A nanobody against a Streptomyces Nudix hydrolase domain-containing protein

A tryptophan on a beta strand is the most distinctive residue of this site on a Nudix hydrolase domain-containing protein from Streptomyces. It lies near a proline and a glycine-leucine-alanine stretch of loop, which together offer nonpolar surface and exposed backbone.

The target sequence is: MQELTLRVRVAAYVLRRRAGRPVELLVFDHDADLPPGTHVPAGGVAPGESLEEAVLREVAEECGLACVRVVRSVAEERTPHPIRHFPRHTTFFELAVAADADVPDAWDHRVTGAGRDNGMTFHCRFEPLPLAFSLADGQDAWLDRLEG

The starting binder is a nanobody with this sequence: QVQLQESGGGLVQAGGSLRLSCAASGRTSSIKAMGWYRQAPGKEREFVATILKFGGTNYADSVKGRFTISRDNAKNTVYLQMNSLKPEDTAVYYCAAITRPVVFIGSIRESDYDYWGQGTQVTVSS

Here is the predicted structure of the unmutated complex.
Amino acid sequence: MQELTLRVRVAAYVLRRRAGRPVELLVFDHDADLPPGTHVPAGGVAPGESLEEAVLREVAEECGLACVRVVRSVAEERTPHPIRHFPRHTTFFELAVAADADVPDAWDHRVTGAGRDNGMTFHCRFEPLPLAFSLADGQDAWLDRLEG
Amino acid sequence: QVQLQESGGGLVQAGGSLRLSCAASGRTSSIKAMGWYRQAPGKEREFVATILKFGGTNYADSVKGRFTISRDNAKNTVYLQMNSLKPEDTAVYYCAAITRPVVFIGSIRESDYDYWGQGTQVTVSS
Repeated sequence: MQELTLRVRVAAYVLRRRAGRPVELLVFDHDADLPPGTHVPAGGVAPGESLEEAVLREVAEECGLACVRVVRSVAEERTPHPIRHFPRHTTFFELAVAADADVPDAWDHRVTGAGRDNGMTFHCRFEPLPLAFSLADGQDAWLDRLEG
Repeated sequence: QVQLQESGGGLVQAGGSLRLSCAASGRTSSIKAMGWYRQAPGKEREFVATILKFGGTNYADSVKGRFTISRDNAKNTVYLQMNSLKPEDTAVYYCAAITRPVVFIGSIRESDYDYWGQGTQVTVSS
């Protein structure tokens, strides 16, 4: 008998705010056999890790970005994995790019860490809100909670 | 001000293991990343590993799969677990810290580290 273990996950709405410009969201694409489409940084929480530690780690591993801080949690959802159907509890966070960081508009990052995506290249960029497209895995569900 | 103190160095035979520690004190809340560098006699100091405050690591190609950097936030201490040691790993190992903004972990250069420890000797005999 196989028991389905609840997967505790985090997802990051990383925002860049620059004077006189729309608010921008960090997103990425990849070409591998992971679900296609555009994503935000997200992943599982490690044993002993707080949710805030996990979301900062996922941003660093998936996008290489070190210059962000957690602002607040914005939503929690419980949805099964779209393919494997195991239960997931995902907390979405708003994060802010540090005001003194000069982050490029787009970059490629080779993913690090222990996940299945380790060694992949993610094509990272900032996109203005509101997005002109949908995100994979319903990740755009809570963007309307980011009003400034 | 941040102060760094390495420990755990010593003499070990090839194939063996050592764990280095780097204890940080002072204004440790300002630390954005910590890392290890090493310098063999007659060579330039070279990058070994970096860890961001909340995770995220980077390694030199020569140590990937053998060395693991980790941190204990409660103790303000960073560790370097060194396995499968080779004579080529013989060097003085330096702990270092960055307190200034860092955009990408992969773009960190030696000059970005603004605090350094005094070093600990690792000697790997054949």

Residues are numbered sequentially along each chain, not by an antibody scheme. All structures and binding effects described here are computed, and none is measured.

In the starting design, which is the first lead, CDR3 runs along the target loop. Binder Val103 and Ile105 make backbone hydrogen bonds with target Ala66 and Gly64, respectively, and between them binder Phe104 rests against target Gly64, Leu65, Pro104 and Trp107. Binder Pro101 touches target Asp100, and binder Val102 touches Ala66. From CDR2, Leu52 also meets target Ala66, while Phe54 meets target Leu56.

The first step is Val103Thr in CDR3, and the variant is predicted to bind about as well as the current lead. Threonine keeps the backbone bond to target Ala66, while its side chain leans on target Cys67 instead of target Val103. A similar branched shape may be enough here. Valine stays.

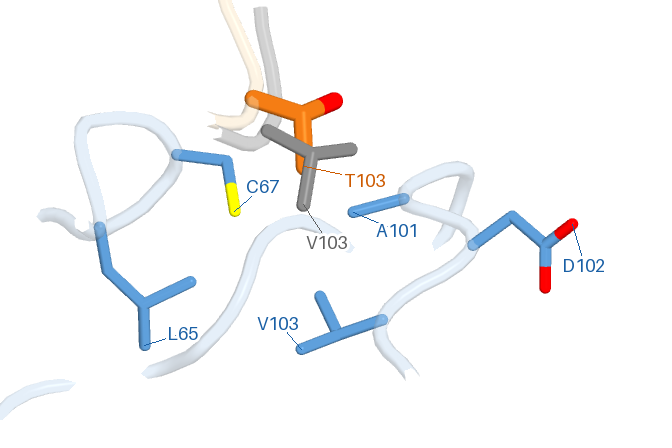
Val103Thr, with the old side chain in gray, the new one in orange and target residues, including Cys67 and Val103, in blue. These views use one predicted model apiece and draw its polar contacts as dashes; only those that persist from model to model count as bonds in the text.

With Val102Thr, the modelled interface is likely worse than that of the current lead. Valine lies against target Ala66, but the threonine variant cannot be placed reliably. A hydroxyl may be a poor partner for alanine's methyl group, though no new contacts are available to confirm this.

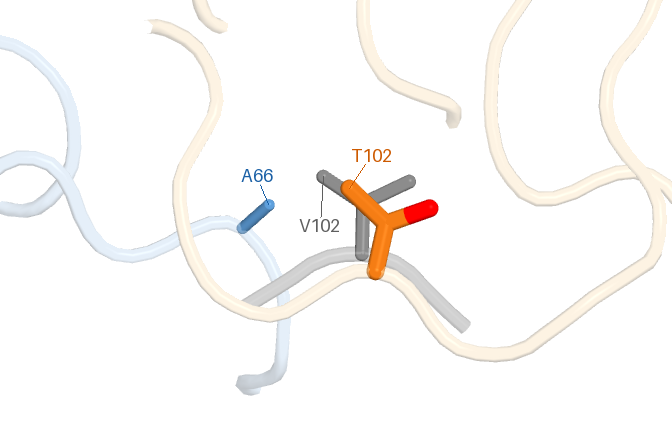
Val102Thr beside target Ala66.

Carrying Val102Trp, the binder is expected to interact far more weakly than the current lead. Again no dependable pose emerges. The indole ring is plausibly too large for the space that valine fills beside target Ala66.

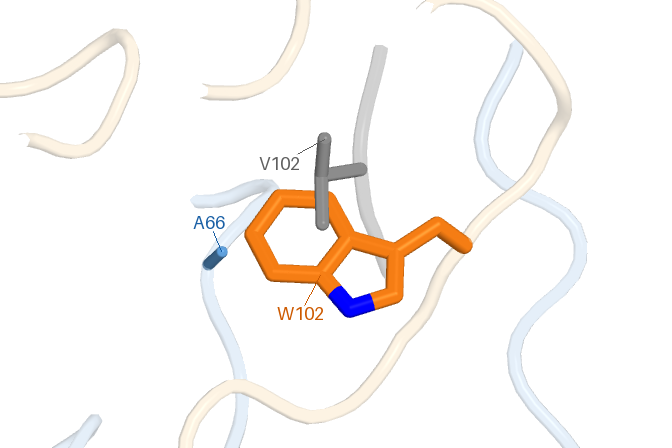
Val102Trp beside target Ala66.

Phe104Tyr, also in CDR3, leaves predicted binding about the same. Tyrosine keeps target Leu65, Pro104 and Trp107, while the contact with Gly64 passes to binder Ile105. Elsewhere, binder Thr57 gains a hydrogen bond to target Thr112, and binder Tyr59 settles against the same residue. These additions bring no clear advantage, and the lead is unchanged.

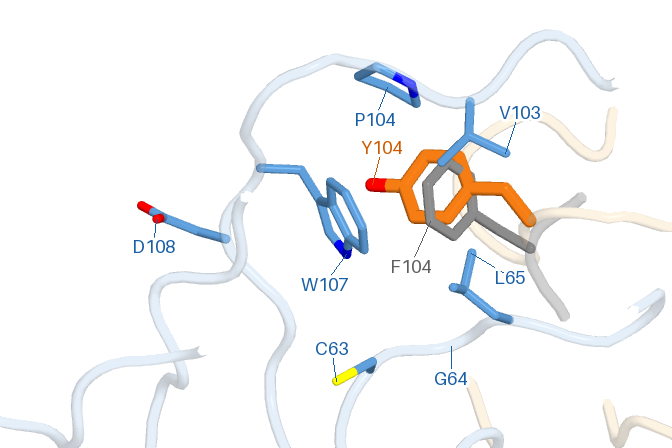
Phe104Tyr with target Gly64, Leu65, Pro104 and Trp107.

For Phe104Pro, the computed interface is likely on a par with that of the current lead. The proline touches target Leu65, Val103, Pro104 and Trp107 in a shifted pose. Binder Val103 loses its bond to target Ala66 and its contact with target Val103, while binder Leu52 gains target Ala60, Gly64 and Leu65. Gains and losses may cancel, and the mutation is not kept.

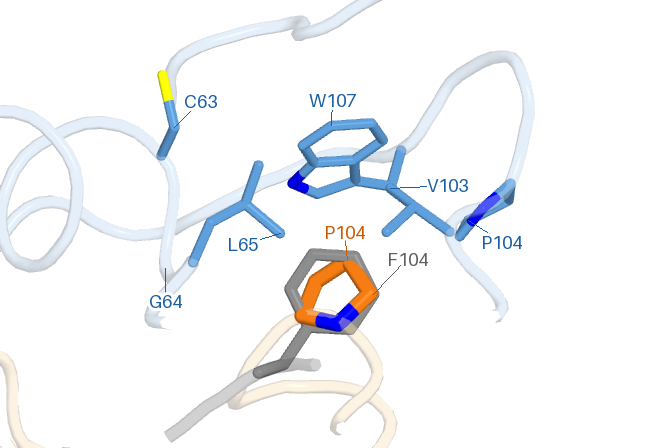
Phe104Pro with target Leu65, Val103, Pro104 and Trp107.

With Gly55Gln in CDR2, the binder forms a weaker predicted interaction than the current lead. Glycine has no steady target contact, and the variant has no trustworthy pose, so contacts do not explain the loss. The loop may need a backbone shape that glycine adopts most easily.

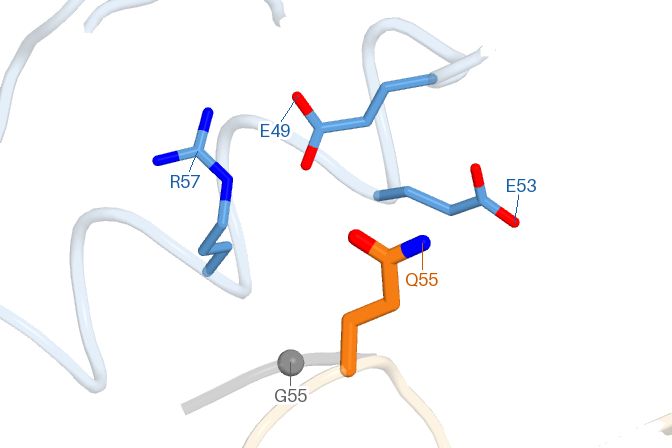
Gly55Gln with target Glu49, Glu53 and Arg57.

Thr57Ala, also in CDR2, gives a variant predicted to bind more tightly than the current lead. Both threonine and alanine only graze target Thr112, so the contacts offer no clear reason. Perhaps the smaller side chain lets the backbone approach more comfortably. This variant becomes the current lead.

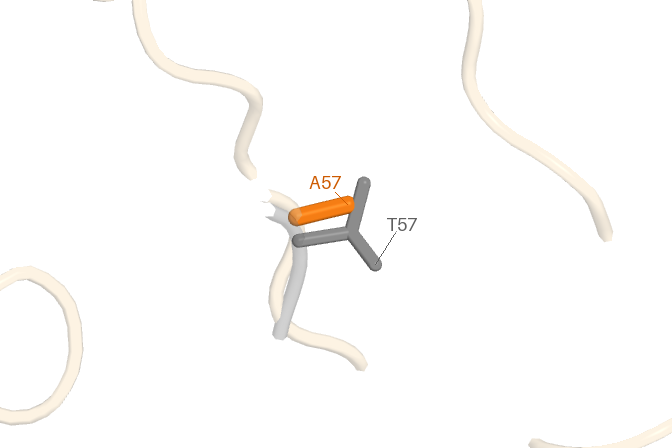
Thr57Ala, with no target residue near enough to be drawn.

Phe104Asp, made on this new lead, yields a modelled interface that is likely about as good. The pose, however, is different: phenylalanine sits against the patch around target Trp107, whereas aspartate merely brushes target Ala132 and Phe133. The tie therefore does not show that the nonpolar patch accepts a charge. The mutation is set aside.

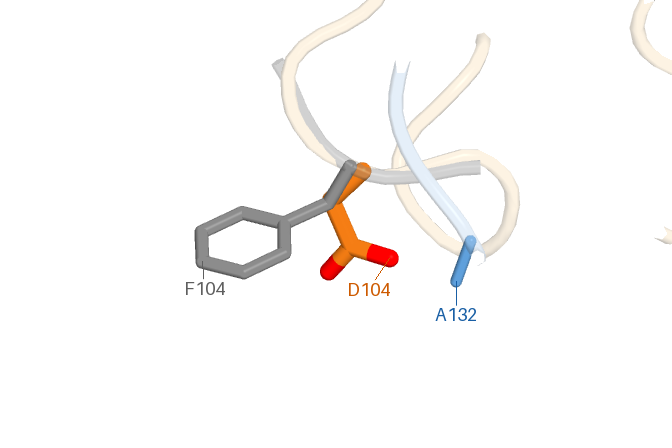
Phe104Asp near target Ala132, with the old binder laid onto the new pose.

Carrying Val103Pro, the binder is predicted to interact far more weakly than the current lead. In that lead, valine bonds to the backbone of target Ala66 and touches Cys67; the variant finds no reliable placement. Proline lacks an amide hydrogen and restricts the backbone, either of which could upset the pairing of the loops.

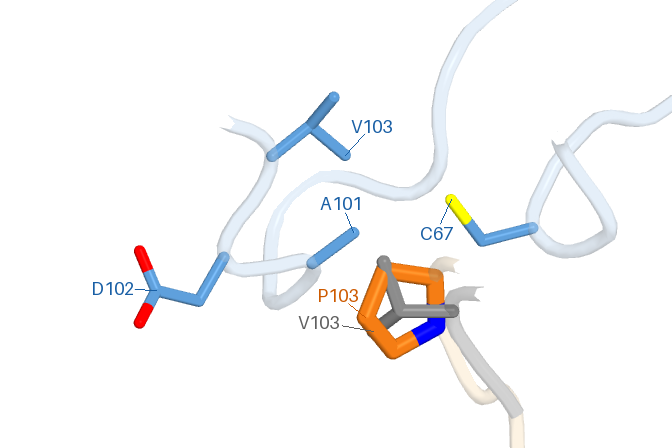
Val103Pro with target Cys67, Ala101, Asp102 and Val103.

The Phe104Leu variant is predicted to bind far more tightly than the current lead. Leucine retains target Leu65, Pro104 and Trp107, and binder Ile105 takes over the packing against Gly64, although a backbone bond between binder Val102 and target Cys67 is lost. Tyrosine produces the same handover at Gly64 without benefit, so the likelier explanation is that a branched aliphatic group fits this patch better than a flat ring. The current lead now carries Thr57Ala and Phe104Leu.

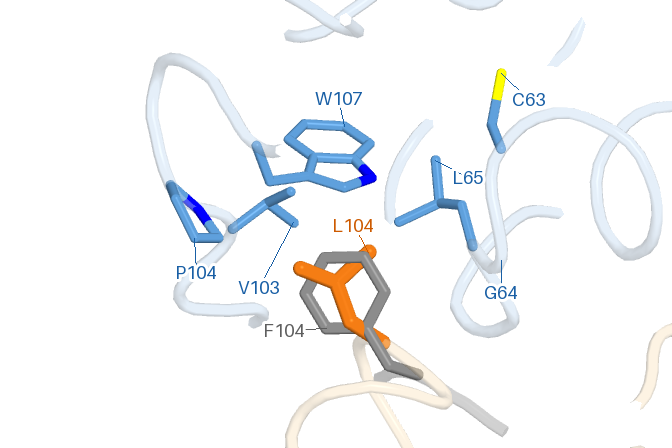
Phe104Leu with target Gly64, Leu65, Pro104 and Trp107.

Val103Pro is tried again on this background, and its computed interface is likely far worse than that of the current lead. A backbone bond to target Ala66 survives, presumably through the proline carbonyl, but valine's contacts with target Cys67 and Val103 disappear. Keeping a hydrogen bond here does not appear to be sufficient.

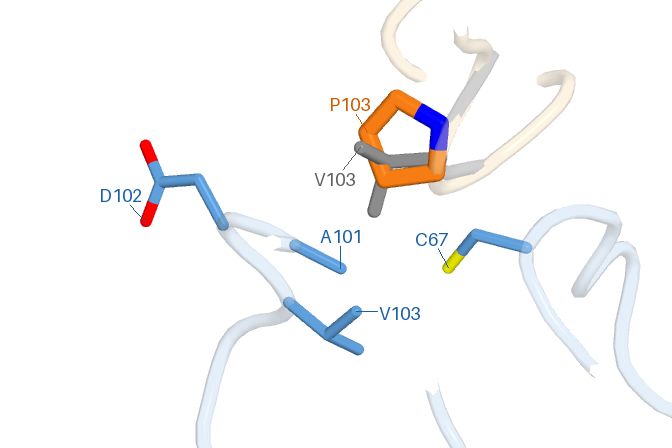
Val103Pro beside target Cys67, Ala101, Asp102 and Val103.

With Val102Met, the binder's expected interaction is much weaker than that of the current lead. Methionine touches target Ala66 just as valine does, so the contacts leave the loss unexplained. A long, flexible chain may cost more to hold in place than a compact, branched one.

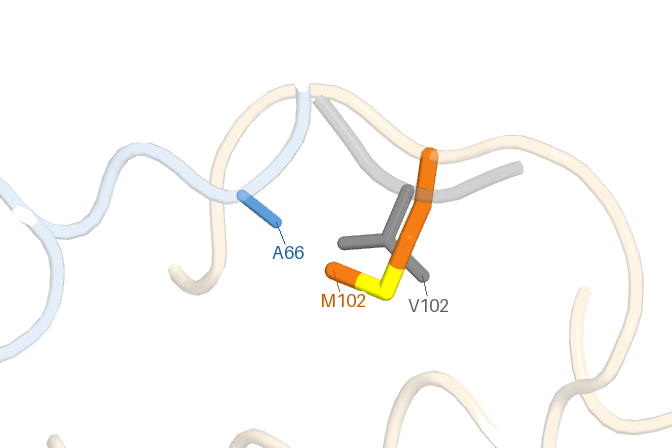
Val102Met beside target Ala66.

The Leu104Ala variant is predicted to bind far more weakly than the current lead. Leucine's packing against target Leu65, Pro104 and Trp107 gives way to glancing contacts with Gly64, Leu65 and Ala66. A methyl group seems too short to reach across the patch, and leucine is retained.

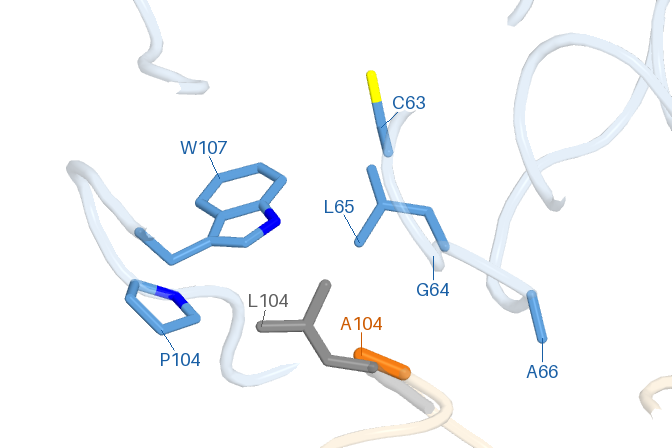
Leu104Ala with target Gly64, Leu65, Ala66, Pro104 and Trp107.

For Leu52Pro in CDR2, the modelled interface is likely far poorer than that of the current lead. Leucine covers target Ala66, whereas proline makes no lasting contact, and binder Ala57 loses a backbone hydrogen bond to target Thr112. This suggests a disturbance spreading along CDR2, which new contacts from binder Ile105 to target Ala60 and Ala66 do not offset.

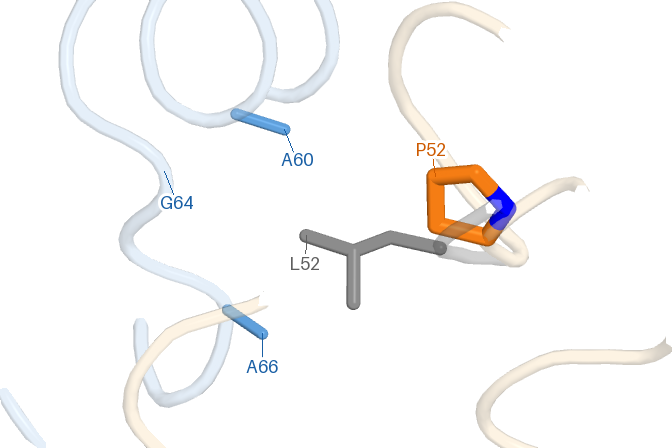
Leu52Pro with target Ala60, Gly64 and Ala66.

Carrying Val102Phe, the binder forms a far weaker computed interaction than the current lead. The ring still meets target Ala66, binder Phe54 gains target Arg57, and binder Val103 gains target Ala101. The contacts do not account for the result, but it agrees with the other large replacements here and may reflect crowding.

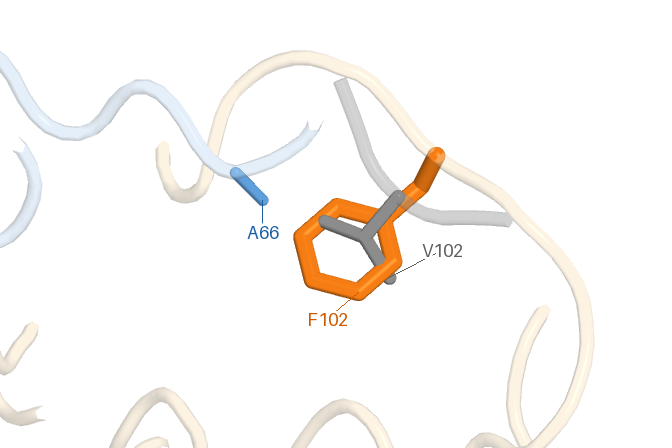
Val102Phe beside target Ala66.

The Gly55Val variant is predicted to bind far less tightly than the current lead. Glycine in this lead skims target Ala60 and Glu61, while valine presses on target Leu56 and Arg57. Binder Phe54 loses its own contact with Leu56, and a new salt bridge from binder Asp61 to target Arg110 does not compensate. As with glutamine, adding a side chain may distort the loop.

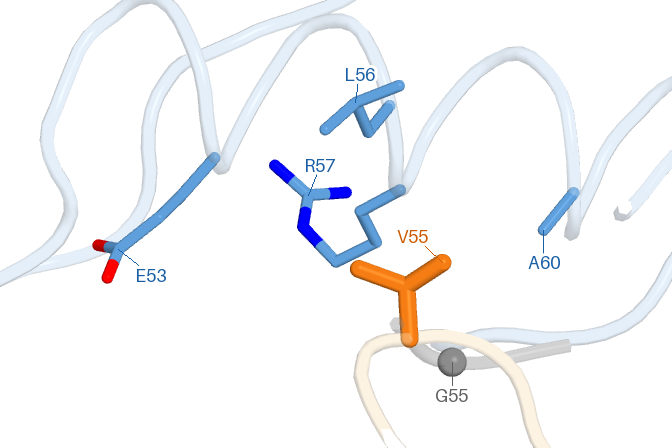
Gly55Val with target Glu53, Leu56, Arg57 and Ala60.

The best design overall carries Thr57Ala and Phe104Leu. It is predicted to bind far better than the starting nanobody, and its interface is modelled with confidence.

Its sequence is: QVQLQESGGGLVQAGGSLRLSCAASGRTSSIKAMGWYRQAPGKEREFVATILKFGGANYADSVKGRFTISRDNAKNTVYLQMNSLKPEDTAVYYCAAITRPVVLIGSIRESDYDYWGQGTQVTVSS

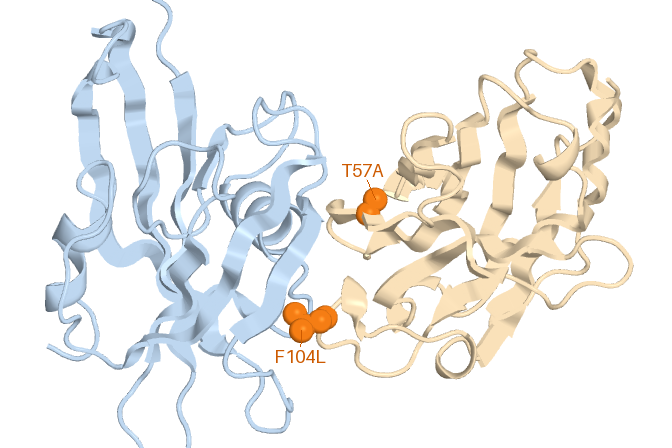
The final complex, with the target in pale blue, the binder in pale orange and the side chains changed by Thr57Ala and Phe104Leu as orange spheres.

The predictions favor a binder whose CDR3 backbone, at positions 103 and 105, pairs with target Ala66 and Gly64 while position 104 reaches target Leu65, Pro104 and Trp107. Leucine is the best of the residues tried at 104, well ahead of aromatic rings or alanine. Binder position 102 favors compact, nonpolar valine against target Ala66, whereas 103 accepts valine or threonine.

In CDR2, the favored design has Leu52 against target Ala66, Phe54 against target Leu56, glycine at 55 and a small alanine at 57 beside target Thr112. The changes to avoid, according to these predictions, are proline at binder positions 52 or 103, bulk or a hydroxyl at 102, and a side chain at 55, even when such a mutation adds contacts elsewhere.